# Side-chain replacements in an antibody Fv against a Calidithermus CdiI domain protein

The target is a CdiI immunity protein domain-containing protein from Calidithermus.

Target sequence: MDKTEFPLFHSFVTTWFSEGMDFSELDSVADEMAHSVRQQTKKDFLREVELMLEARDWKTVGEFVKEHGRRRLSPERLEQMLLTIKKHLEIGIRNHENIFGLD

Starting Fv, with the heavy chain (HC) and light chain (LC) each numbered sequentially: VH: EVQLVESGGGLVKPGGSLKLSCAASGFTISEKDMSWVRQSPEKRLEWVAEVYGDSDDTYYPDTLTGRFTISRDNAKNTLYLEMTSLRSEDTAMYYCASIQFLTSYWGQGTLVTVSA VL: DIVMTQSPSSLAVSVGEKVTMSCRSSQSLTADLFGISFLAWFQQKPGQSPKMLIYWASRRASGVPDRFTGSGSGTDFTLTISSVQAEDLAVYYCKQSAKGTTFGGGTKLEIK

Predicted starting complex, target first:
Amino acid sequence: MDKTEFPLFHSFVTTWFSEGMDFSELDSVADEMAHSVRQQTKKDFLREVELMLEARDWKTVGEFVKEHGRRRLSPERLEQMLLTIKKHLEIGIRNHENIFGLD
Amino acid sequence: EVQLVESGGGLVKPGGSLKLSCAASGFTISEKDMSWVRQSPEKRLEWVAEVYGDSDDTYYPDTLTGRFTISRDNAKNTLYLEMTSLRSEDTAMYYCASIQFLTSYWGQGTLVTVSA
Amino acid sequence: DIVMTQSPSSLAVSVGEKVTMSCRSSQSLTADLFGISFLAWFQQKPGQSPKMLIYWASRRASGVPDRFTGSGSGTDFTLTISSVQAEDLAVYYCKQSAKGTTFGGGTKLEIK
């Protein structure tokens, strides 16, 4: 898994996880993140998340998160995290479309 | 209800050792990033150790000489700080903390006094 | 290590006055692709442990009154209290978490 293929996930893991990431806060953090980024960034990050969810290679994703985010997450936690991020990116994309139209 | 309760502070001579404990309740300690933060008599806050949630990875500020060791016992839901080769400059209130994005939890602290 | 510098070290104001205090970092605290600064503000009232006021430079933590406003990005950050109340007597600390964790030296706010 190469950080040049997953630049937004790499950035998420290296920065947000340095803040003392707590899974009970994940839903609120993902919501705030989705409100903080441009529409194209939301779409690009959603694509990265969907690729990881489709592949389900939790060993590779887990090693990436351990190396860059210094967390040893179970496959269940990795999937939970990605599904939560996906949910909020989809909400953010839809809200932007409702306000400004499809793009 | 989240609670953090520190213990093990006290008076110690220079060169001595102490092991601080922090009993946690209301959450699972292995799921949270946990820290020790000390406050000097001059009220300066200094992060001194961290252990990340869901891993055993530990981190210390570059300025420490490696005299402090953070650890946790997940079965007892307890965080520890082992301090060795103590000096007068280590005199402080030691807080156990979980500092998150949206919230922070701190204990009341345990006082460590290093004096001849 | 990232050095955090706060100013002023102390100030005294009357209830109702506006207060501004600053925090400067030796390196940028901005996340690359998301534009978020990993700077938090904490309040410590006498005899209490610190409480988070502001995260990501400008977001208020839950239950924090609207009179507290965080601003800035990169290396220069400001905490503003628009109308100081008696209960705002405290030491205010900034904290960076972009690379490890470092606290500023604090700003003591006294109520005249």

All structures and effects on binding are a computational model's estimates, presumably sensible but never measured.

## Aromatic contacts and their neighbours

Round 1 combines HC Y52W with LC I36V, and the variant ranks far lower than the starting design. Originally, HC Y52 lies against target R70 and R71, while LC I36 meets target W16 and S36. The variant cannot be placed reliably on the target. The larger ring may fit poorly beside the arginines, or valine may be too short, but the two effects cannot be separated.

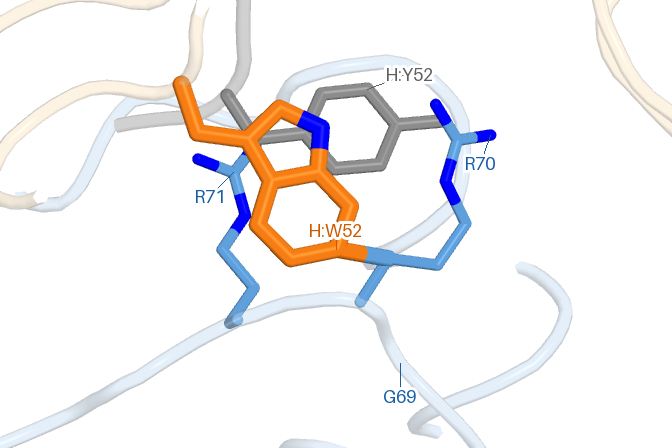
HC Y52W beside target R70 and R71, with the old side chain in gray, the new one in orange and target residues in blue. These views use one predicted model apiece and draw its polar contacts as dashes; the discussion ignores those that don't recur across predictions.

Round 2 introduces HC F101E and LC S97D, a pair predicted to be severely damaging. In the starting design, HC F101 sits among target W16, E19, M21 and V29, and LC S97 also touches target E19. No dependable binding geometry emerges for the variant. Both replacements put negative charge near a target glutamate, and one also removes a hydrophobic ring, so repulsion and lost packing are both plausible causes.

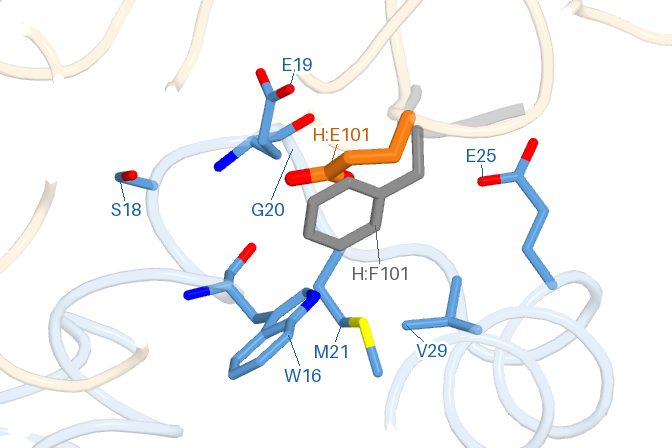
HC F101E, laid onto the earlier design's pose, near target W16, E19, M21, E25 and V29.

In round 3, LC F34S alone ranks far lower. This CDR-L1 phenylalanine nestles into a largely hydrophobic patch formed by target L8, S11, F12, W16, M33, V37 and F45. With serine, the position of the Fv becomes uncertain. The ring probably serves as an anchor that a small polar side chain cannot replace.

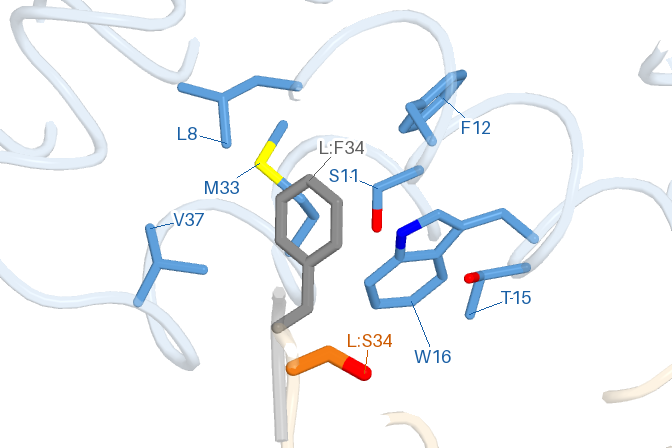
LC F34S among target L8, F12, W16, M33 and V37.

Round 4 pairs HC S55N with LC R59Y and is predicted to be damaging. HC N55 rests against target R72, as the serine does. LC Y59 still touches target E32, but lacks the arginine's salt bridge to it and hydrogen bond to target S36. Hydrogen bonds from LC Y55 to target E32 and HC T103 to target E25 also disappear. These polar losses suggest LC R59Y as the cause, though it is not tested alone.

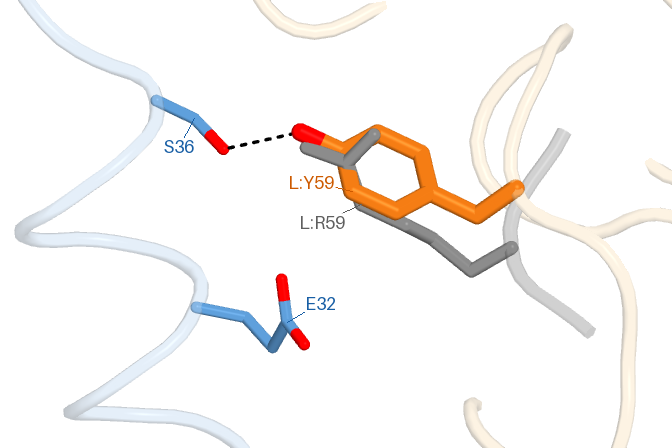
LC R59Y beside target E32 and S36.

With LC L33F, round 5 leaves the ranking essentially unchanged. Leucine contacts target P7, L8 and S11, and phenylalanine keeps the first two. The backbone of LC D32 gains a hydrogen bond to target S11, while some CDR-H3 contacts are lost. Extra bulk appears to offer no net benefit here, and the starting design remains the running best.

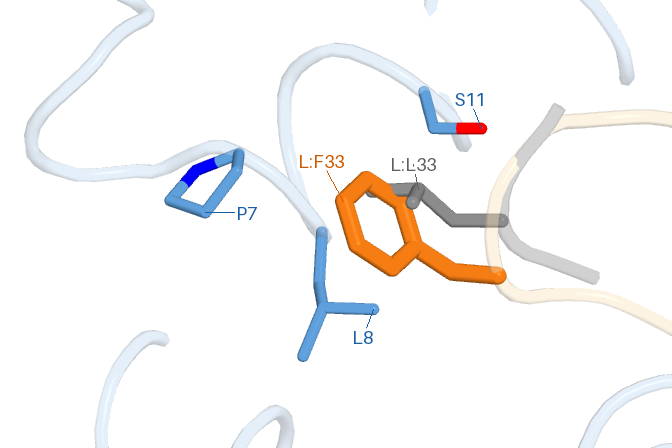
LC L33F next to target P7, L8 and S11.

## The CDR3 loops and their surroundings

Round 6 brings together HC Q100S and LC T101R, and the variant ranks higher. HC Q100 lies against target D22 and E25, whereas the shorter serine forms a hydrogen bond with E25. LC T101 has no consistent partner, but arginine reaches the backbone of target S18. Either new bond could outweigh the packing lost elsewhere. Both replacements are carried forward in the running best.

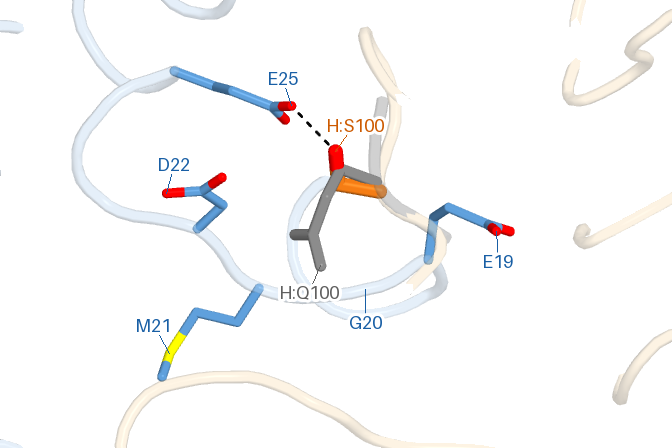
HC Q100S near target G20, D22 and E25.

LC W56Y, in round 7, is predicted to be tolerated. In the running best, this tryptophan covers target V29 and E32. Tyrosine keeps the E32 contact, gives up V29 and hydrogen-bonds to target W16. The exchange seems roughly even, suggesting that either aromatic ring suits the site, and tryptophan is retained.

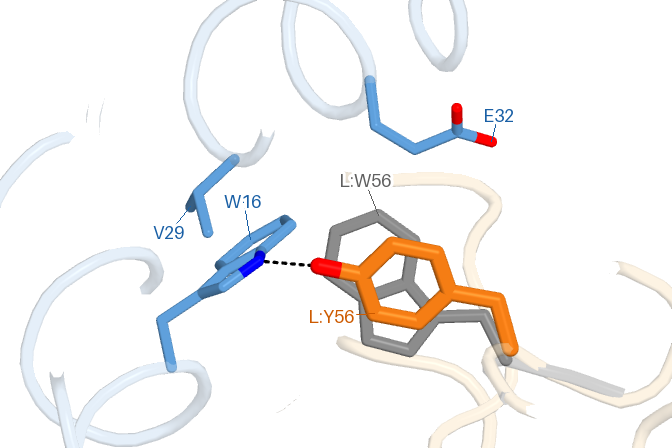
LC W56Y with target W16, V29 and E32.

Round 8, with HC D56E and HC S100G, ranks lower than the running best. HC D56 only grazes target R72, and glutamate finds no lasting contact. Glycine removes the HC S100 hydroxyl and its hydrogen bond to target E25, and may also loosen the loop. That is the likelier explanation, although the pairing leaves it unproven.

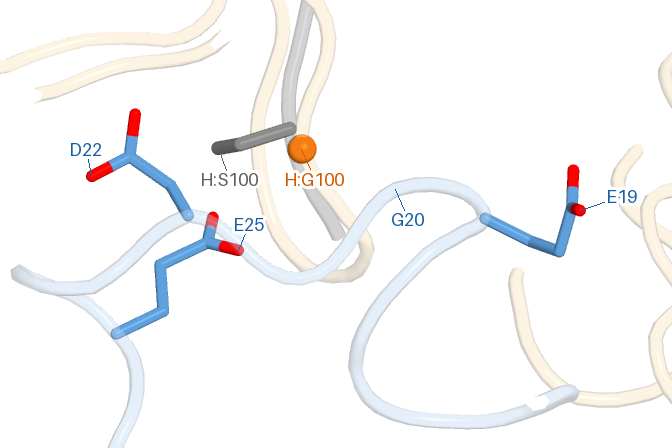
HC S100G near target G20, D22 and E25.

In round 9, HC I99Q with HC L102F ranks about level with the running best. Either residue at HC 99 makes only glancing contact with target E19 and G20. HC L102 touches target E25 and bonds to it through the backbone; phenylalanine loses that bond but spreads across target E25, S28, V29 and E32. The broader contact brings no evident advantage, and neither replacement is kept.

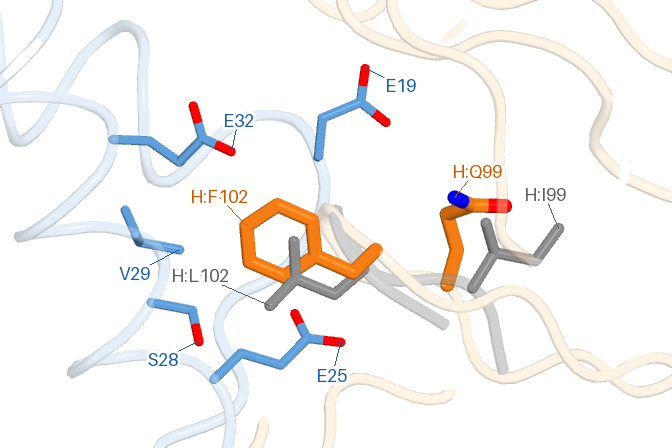
HC L102F and HC I99Q with target E19, E25, S28, V29 and E32.

Round 10 combines HC D57H and LC R101K, which are predicted to be tolerated. HC 57 trades a salt bridge with target R72 for a hydrogen bond and packing with target R70. LC K101 stays positive but loses the arginine's bond to the backbone of target S18. That bond may be dispensable, or the histidine may compensate. The running best is unchanged.

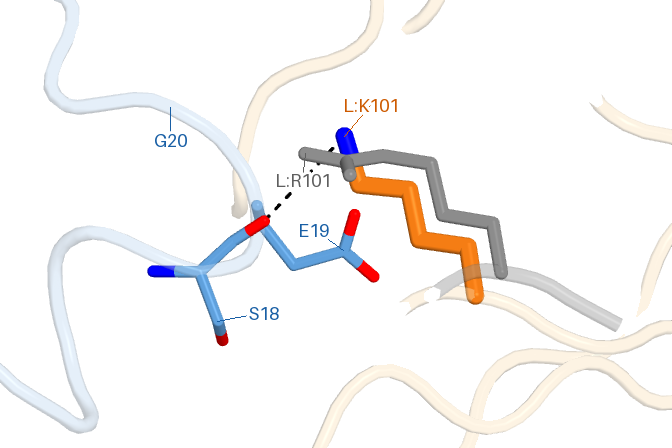
LC R101K beside target S18, E19 and G20.

LC F38T makes little difference to the ranking in round 11. Phenylalanine lies against target T15, whereas threonine meets target S18. Small packing gains appear elsewhere, but LC R101 comes close to the similarly charged target R71. This ring seems much less important than that of LC F34, though the replacement is not adopted.

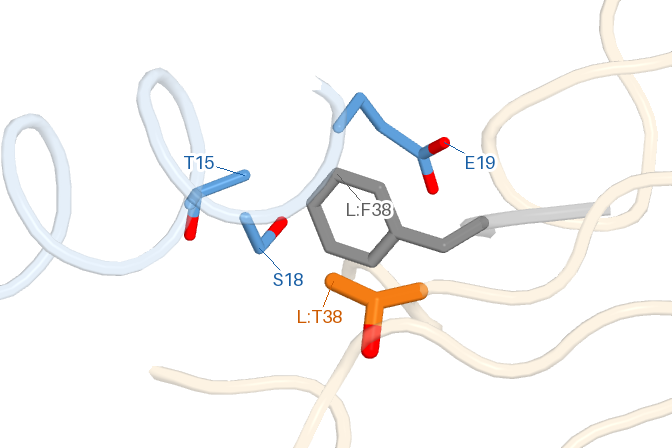
LC F38T near target T15, S18 and E19.

Round 12 tests HC I99A, which is predicted to be damaging. Isoleucine only brushes target E19 and G20, and alanine still brushes G20, so the contacts do not explain the result. Since glutamine is tolerated in the round 9 pair, a larger side chain may help to support CDR-H3. Isoleucine stays.

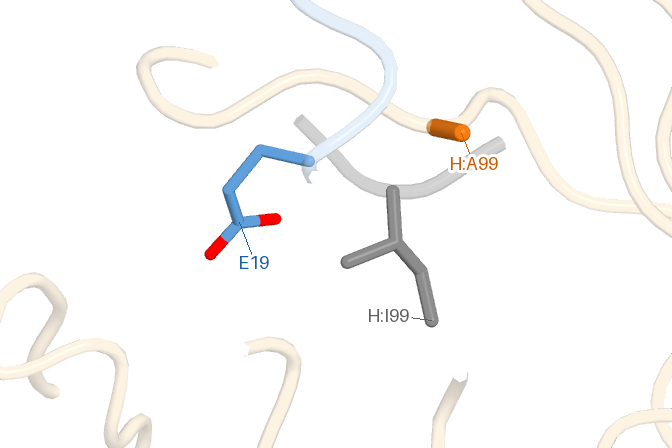
HC I99A beside target E19.

In round 13, HC T103H ranks on a par with the running best. Threonine hydrogen-bonds to target E25 through both side chain and backbone. Histidine keeps only a side-chain bond, and the backbone bonds from HC F101 and HC L102 to that glutamate also vanish. Side-chain donors may therefore be enough to satisfy it. Threonine is retained.

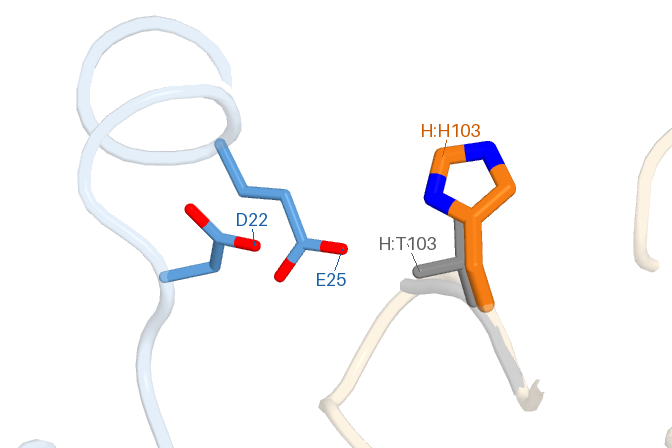
HC T103H near target D22 and E25.

## CDR-H2 and the surface around target L73

Round 14 introduces HC D54F, and the replacement is predicted to be advantageous. Aspartate touches target M21 and forms a salt bridge with target R77. Phenylalanine gives up the charge pair but settles against target M21, F23, L73 and R77, while its backbone hydrogen-bonds to that of target R72. Despite the arginines, this site has considerable nonpolar surface, which a ring probably buries better than a carboxylate does. HC F54 joins the running best.

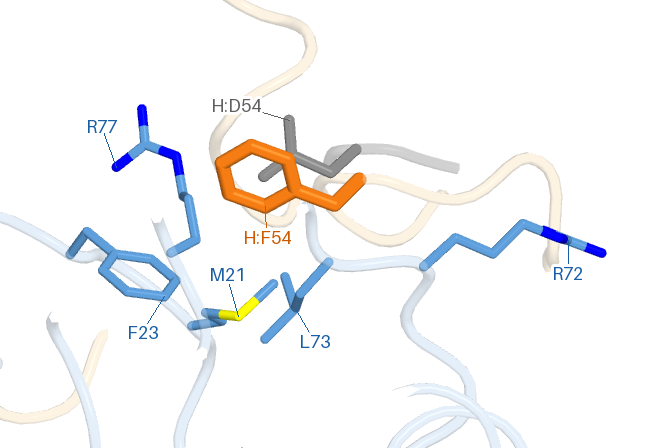
HC D54F among target M21, F23, R72, L73 and R77.

## CDR-H3 and the helix bearing target E32

With HC L102K, round 15 ranks higher than the running best. Leucine lies against target E25 and S28, with a backbone bond to E25. Lysine instead forms a hydrogen bond with target S28 and a salt bridge with target E32. Neighbouring backbone bonds to target E25 are lost, while HC D33 gains one to target M21. A positive side chain appears to complement this acidic surface better than leucine or the phenylalanine of the round 9 pair, and the lysine is kept.

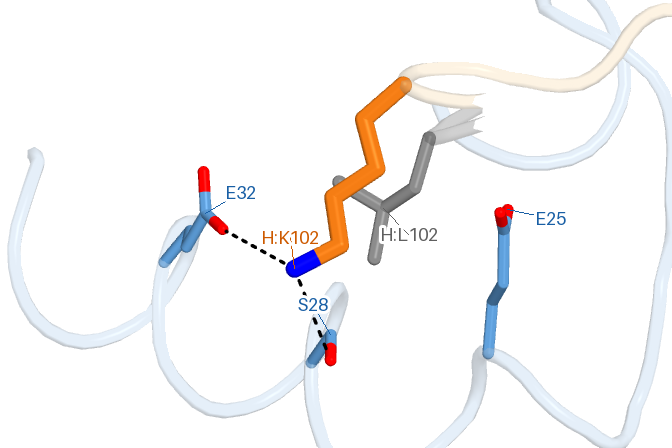
HC L102K beside target E25, S28 and E32.

## The whole interface

The best design overall carries HC D54F, HC Q100S, HC L102K and LC T101R. It ranks far higher than the starting design, and its interface is modelled with confidence.

Final sequence: VH: EVQLVESGGGLVKPGGSLKLSCAASGFTISEKDMSWVRQSPEKRLEWVAEVYGFSDDTYYPDTLTGRFTISRDNAKNTLYLEMTSLRSEDTAMYYCASISFKTSYWGQGTLVTVSA VL: DIVMTQSPSSLAVSVGEKVTMSCRSSQSLTADLFGISFLAWFQQKPGQSPKMLIYWASRRASGVPDRFTGSGSGTDFTLTISSVQAEDLAVYYCKQSAKGRTFGGGTKLEIK

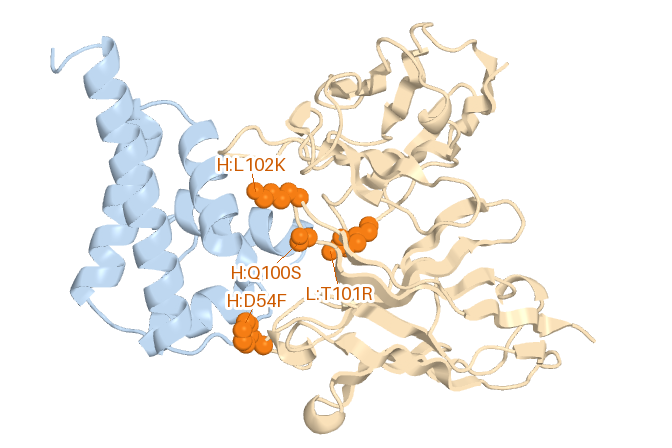
The whole final complex, with the target in pale blue, the binder in pale orange and side chains that differ from the start as orange spheres.

The predictions favor aromatic side chains on two hydrophobic patches: LC F34 against target L8, F12, M33, V37 and F45, and HC F54 against target M21, F23 and L73. HC F101 near target V29 and HC Y52 against target R70 and R71 also seem worth preserving, although each is replaced only as part of a pair.

Along the acidic helix, they favor hydrogen-bond donors and positive charge. HC S100 and HC T103 engage target E25, while HC K102 and LC R59 pair with target E32. The target's basic region takes the opposite charge, with HC E31, D33 and D57 meeting target R77, R71 and R70, respectively.

The predictions argue against a small polar residue at LC 34 and alanine at HC 99. With less certainty, because the evidence comes from pairs, they also disfavor acidic residues near target E19, glycine at HC 100 and loss of the positive charge at LC 59.